Editing an antibody Fv against an Id-2-related protein

The starting design was an antibody Fv resting against a largely helical, acid-rich face of DNA-binding protein inhibitor Id-2-related protein. The structures here were computed, and every outcome reflects a predicted assessment of the interface rather than a measured affinity. Numbering runs sequentially along each chain, not by an antibody convention.

Target: MSLTPELVAELEVLALFPLDSSQEGLKIHQTAAPKHIAAAQRLFDKDLTDQPDGGYLTSLGRDAAQNVQTVLTILREQETA

Starting design: VH: QVQLQQPGAELVRPGASVKLSCKASGYTSNFLVINWFKQRPDQGLEWIGRIEAYSGEAHYNQKFKDKAILTVDRSSSTAYMQLSSLTSEDSAVYYCTRWVVPEETYSYVGYWGQGTSVTVSS VL: DVVMTQTPLSLPVSLGDQASISCRSSQTLLSSAGDNYLHWYLQKPGQSPKLLIYKASNRASGVPDRFSGSGSGTDFTLKISRVEAEDLGVYFCSQRLGFSQTFGGGTKLEIK

In CDR-L1, VL S31, A33, D35 and Y37 gathered around target Q41, with Y37 also reaching F44, D45 and P52. VL K55 formed a salt bridge with target D45, while VH R50 and VL R96 paired with target D47. CDR-H2 lay along target S59 to D63, and CDR-H3 reached toward target R42, D45 and K46.

The first step was VL A33H, and predicted affinity fell sharply relative to the starting design. The alanine had sat against target Q41, whereas the histidine variant could not be placed on the target reliably. There may be too little room here for a ring.

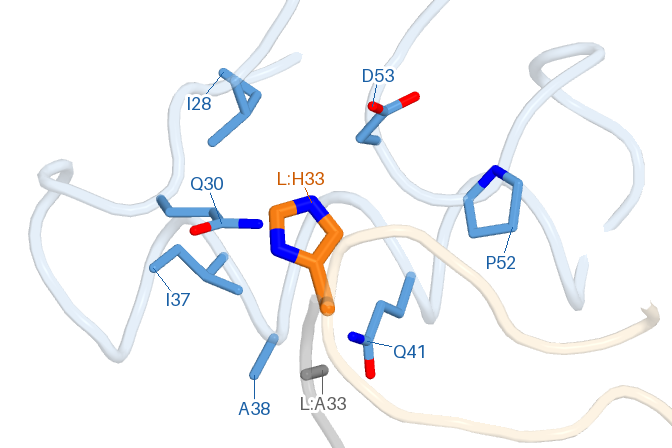
VL A33H near target I37, A38 and Q41, with the old side chain gray, the new one orange and target residues blue. Here and below, any dashes link polar atoms that lie close in one sampled model; the discussion ignores those that don't recur across predictions.

With VL S32L, the complex was predicted to form more readily. The serine had only grazed target Q30 and I37, but leucine settled against Q30, probably supplying nonpolar surface that serine lacked. This became the working design.

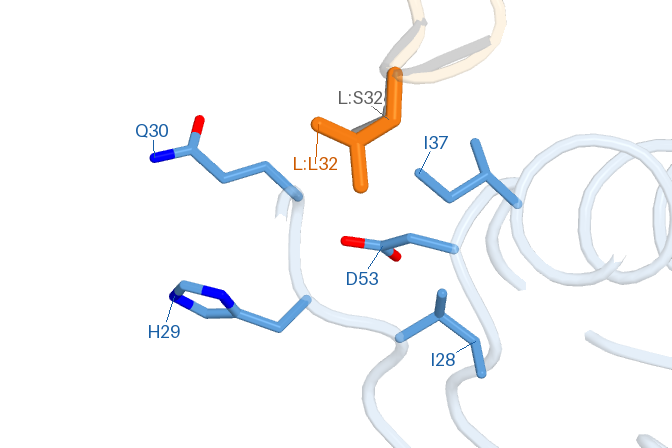
VL S32L beside target I28, H29, Q30 and I37.

The variant combining VL S31P and VL K55I fell far short of the working design in predicted binding. The serine had hydrogen-bonded to target Q41 and the lysine had paired with target D45. Neither replacement can make those bonds, and no dependable model of the complex emerged, though either edit could have been responsible.

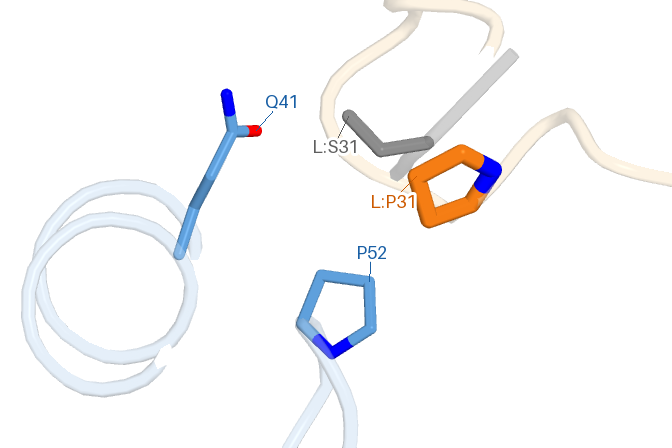
VL S31P with target Q41 and P52.

Pairing VH Y108M with VL D35N impaired modelled binding. Methionine only brushed target D45, as the tyrosine did in the working design, and asparagine kept the aspartate's hydrogen bond to target Q41. VH V101 gained contact with target D45, while VH E52 lost its bond to the target L60 backbone. These small shifts offered no clear explanation.

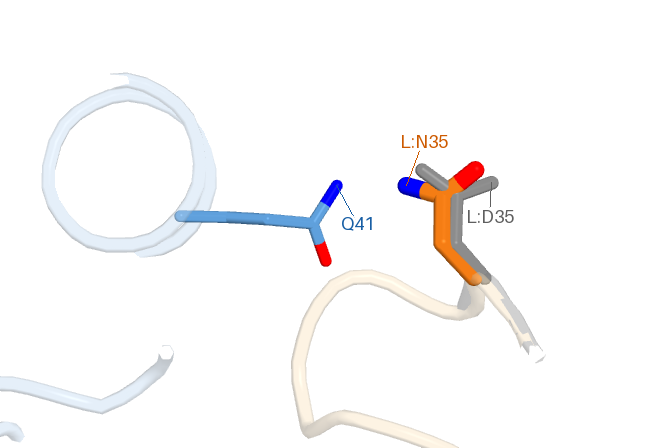
VL D35N next to target Q41.

Against the working design, VH R50N was predicted to bind worse. Arginine had formed a salt bridge with target D47, and the shorter, neutral asparagine made no lasting contact. VH E52 also lost a hydrogen bond to target S59. The position appears to need reach and positive charge.

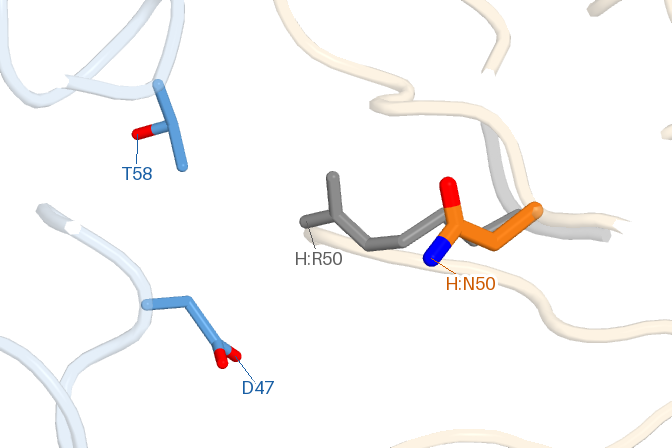
VH R50N with target D47 and T58.

For predicted binding, VL K55Y was detrimental. The salt bridge to target D45 became a hydrogen bond, and VL Y37 no longer packed against that aspartate. A neutral donor seemed a poor substitute for a positive charge here.

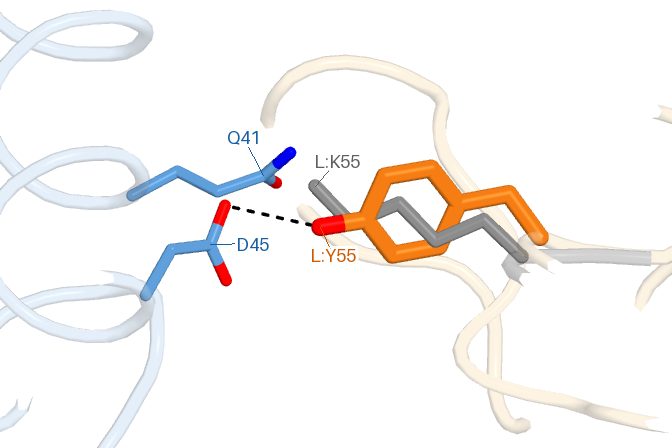
VL K55Y near target Q41 and D45.

VL Y37F lowered the computed affinity. The ring still lay against target Q41, F44 and P52, but removing the hydroxyl took away both the hydrogen bond and the packing with target D45. That points to the hydroxyl as a real contributor.

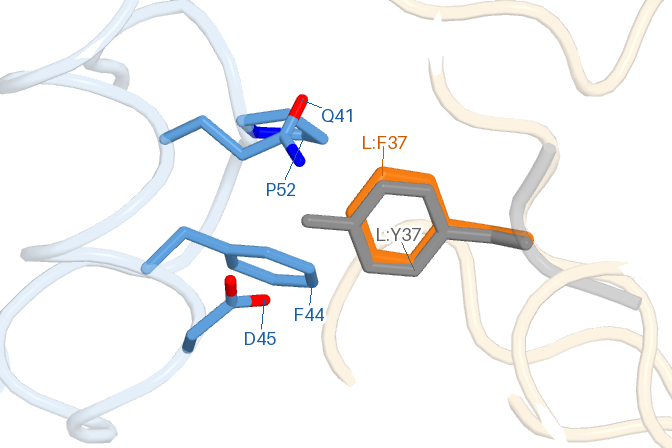
VL Y37F among target Q41, F44, D45 and P52.

With VL L32E and VL L97M together, the complex was expected to form less readily. Glutamate gave up the leucine's packing against target Q30 and merely skirted Q30, I37 and D53. Methionine kept the contact with target P52, and VH E57 gained a hydrogen bond to target S59. The lost packing is the likelier cause, although the edits were not separated.

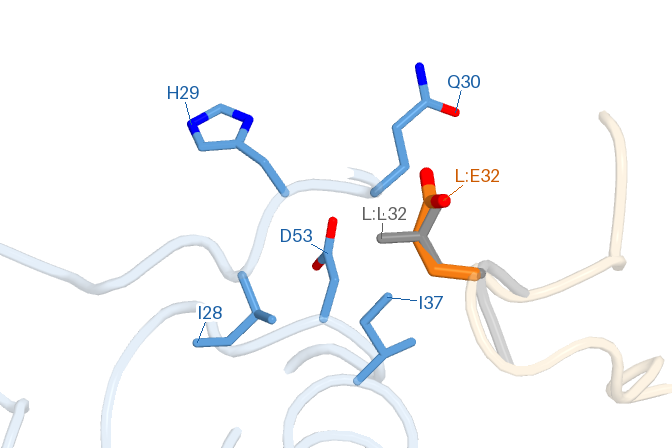
VL L32E near target Q30, I37 and D53.

The variant carrying VH G110H, VL L97M and VL F99L outperformed the working design in predicted binding. VH 110 had no persistent target contact before or after, and VL 97 stayed against target P52. Leucine at VL 99 kept target D50 but let go of T58, while a hydrogen bond to target S59 passed from VH E52 to VH E57. The contacts do not account for the gain, and all three edits were carried forward together.

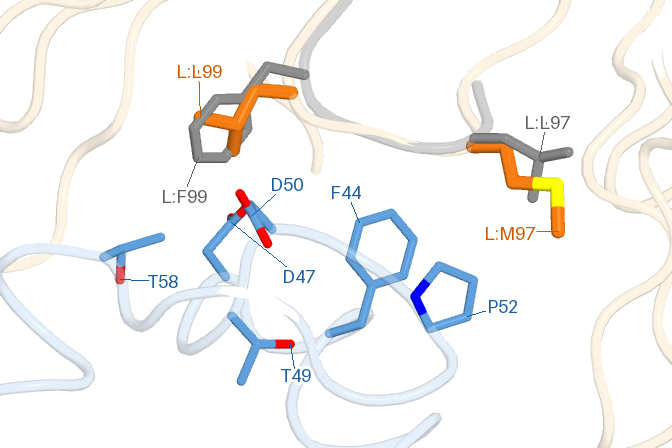
VL F99L and VL L97M with target D50, P52 and T58.

Combining VH E52I and VL L32D severely impaired modelled binding. The glutamate had hydrogen-bonded to the backbone of target S59 and L60, which an isoleucine side chain cannot do. The leucine had rested against target Q30 and D53, where an aspartate might be repelled. The resulting complex was too uncertain to show which mattered.

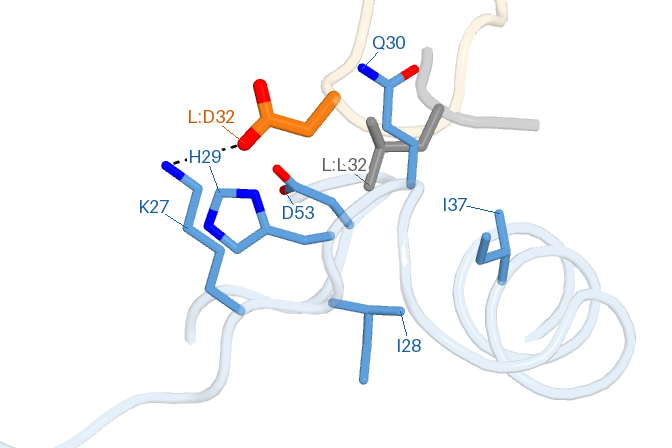
VL L32D near target Q30, I37 and D53.

Compared with the working design, the combination of VH E57Q, VL A33F and VL G98F was predicted to bind far worse. Beforehand, the glutamate had engaged target S59 and R62, the alanine had touched target Q41, and the glycine had lain just within reach of target F44 and D50. No credible binding arrangement remained. Crowding by the new rings and the loss of charge are both plausible reasons.

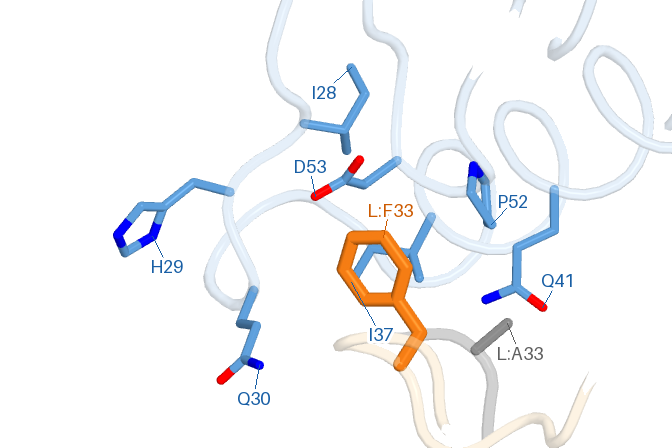
VL A33F with target I37, Q41 and P52.

VH Y54H together with VH Y108L proved beneficial for predicted binding. Histidine retained the hydrogen bond and packing with target D63 while releasing L60, and leucine stayed against target D45 without the tyrosine's hydrogen bond. VH E57 lost its bond to target S59, but VH V101 now met target K46 and VH Y106 met target E6. The smaller side chains may have let CDR-H3 seat better. Both edits entered the working design.

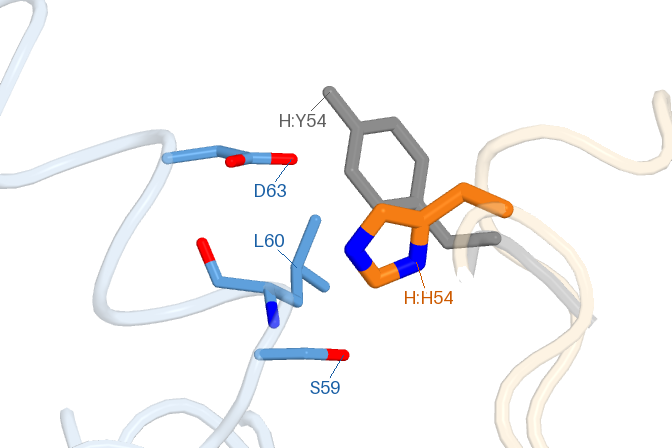
VH Y54H beside target S59, L60 and D63.

After VH V33R, predicted affinity was essentially maintained. Valine had scarcely reached target D47, whereas arginine formed a salt bridge with it and lay against target L60. With VH R50 and VL R96 already serving that aspartate, another positive charge may have had little to add. The edit was not kept.

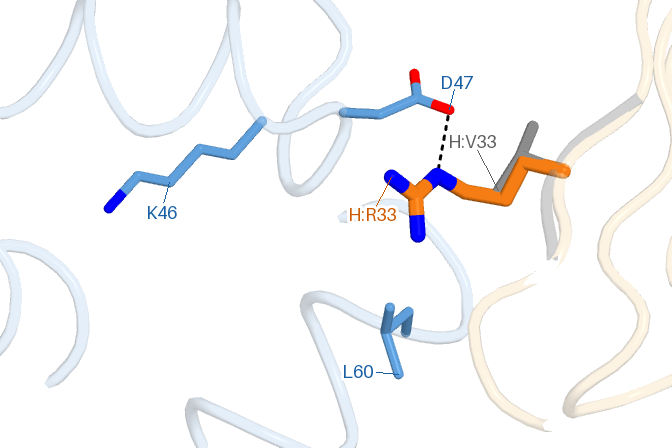
VH V33R with target K46, D47 and L60.

With VH H54E and VL L32H, the complex was predicted to form much less readily. Glutamate lost the histidine's hold on target D63, plausibly through repulsion. Nearby, VH S55 lost its hydrogen bond to target S59, and VH E57 gained one but lost its salt bridge with target R62. The new VL histidine bonded to the target I28 backbone and touched H29, Q30 and D53, though no longer I37. The disruption looked greater on the VH side.

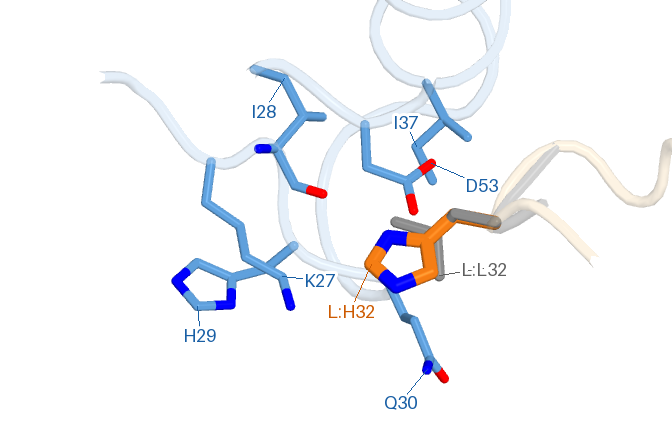
VL L32H among target I28, H29, Q30 and D53.

The variant with VH E52D, VH E104T and VH Y106E underperformed the working design in computed binding. Aspartate seemed too short to keep the glutamate's hydrogen bonds to target S59 and L60. VH 106 lost its packing with target E6 and R42, and VH 104 remained out of contact. The salt bridge from VH E57 to target R62 also went, leaving several possible causes.

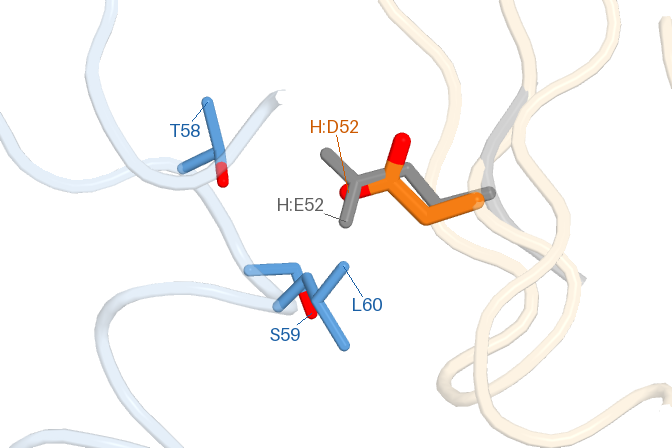
VH E52D next to target T58, S59 and L60.

Together, VL L32F, VL D35N and VL M97L impaired predicted binding. Phenylalanine left the leucine's patch of target I28, H29, Q30 and I37 for D53. Asparagine kept the hydrogen bond to target Q41 but not the packing, and VL 97 stayed against target P52. VL Y37 traded its bond with target D45 for one with Q41, suggesting that CDR-L1 had shifted unfavorably.

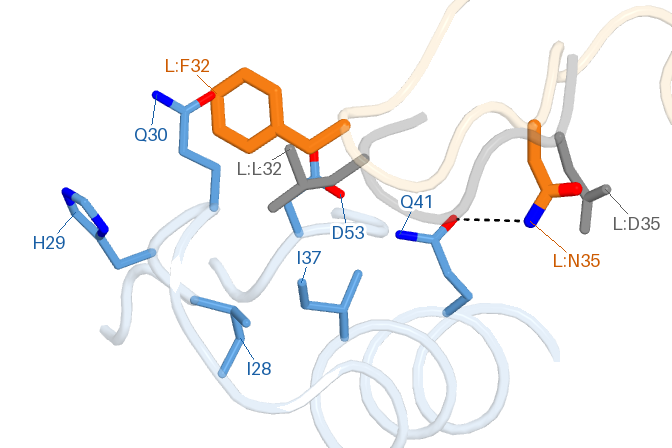
VL L32F and VL D35N with target Q30, I37, Q41 and D53.

Relative to the working design, the set of VH Y106L, VL L32P and VL K55L was expected to bind far worse. The VH leucine hardly reached target E6 and R42, proline abandoned the patch around target Q30 for D53, and the salt bridge from VL 55 to target D45 vanished. These separate losses may have added up.

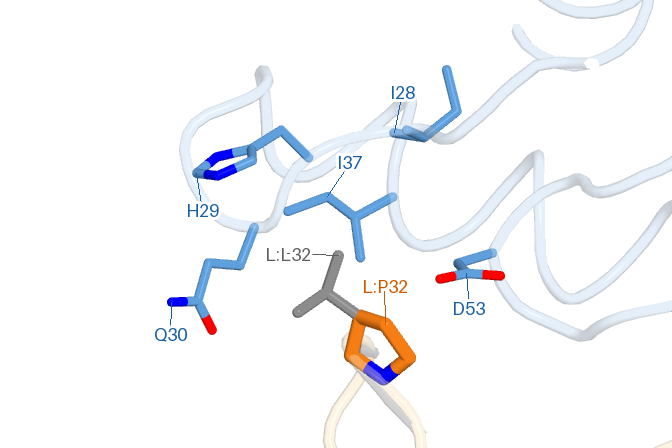
VL L32P near target I28, Q30, I37 and D53.

VH E57S with VL L32F and VL A33N was strongly detrimental to modelled binding. Serine lost the salt bridge with target R62 and only grazed S59. Phenylalanine kept target I28 to Q30 but exchanged I37 for D53, while asparagine added target A38 to the alanine's contacts with I37 and Q41. The lost charge pair, or crowding in CDR-L1, may have outweighed the new contacts.

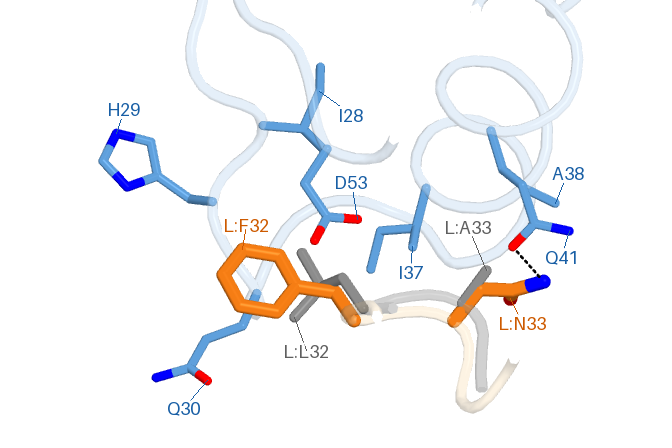
VL L32F and VL A33N with target Q30, I37, A38, Q41 and D53.

The best design overall carried VH Y54H, Y108L and G110H with VL S32L, L97M and F99L. It was predicted to bind far better than the starting design, with a confidently modelled interface.

Final design: VH: QVQLQQPGAELVRPGASVKLSCKASGYTSNFLVINWFKQRPDQGLEWIGRIEAHSGEAHYNQKFKDKAILTVDRSSSTAYMQLSSLTSEDSAVYYCTRWVVPEETYSLVHYWGQGTSVTVSS VL: DVVMTQTPLSLPVSLGDQASISCRSSQTLLSLAGDNYLHWYLQKPGQSPKLLIYKASNRASGVPDRFSGSGSGTDFTLKISRVEAEDLGVYFCSQRMGLSQTFGGGTKLEIK

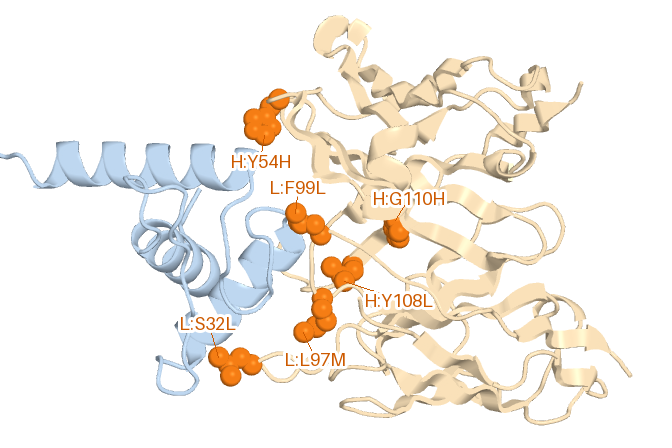
The whole final complex, with the target pale blue, the binder pale orange and side chains that differ from the start as orange spheres.

Against this target, the predictions favor positive charges facing its aspartates, with VL K55 at target D45 and VH R50, alongside VL R96, at target D47. Adding VH R33 brought no clear benefit. They also favor tyrosine at VL 37 for its bond to target D45, leucine at VL 32 against target I28 to Q30 and I37, and a small alanine at VL 33, within a loop whose S31 and D35 hydrogen-bond to target Q41.

On evidence from combined edits only, they favor glutamate at VH 52 for target S59 and L60, glutamate at VH 57 for target R62, and histidine at VH 54 for target D63. The same caution applies to VH Y106 against target E6 and R42, VH L108 against D45, and VL M97 and L99 against P52 and D50. The changes to avoid are neutralizing VH 50 or VL 55, removing the VL 37 hydroxyl, enlarging VL 33 and, more tentatively, placing acidic side chains at VL 32 or VH 54.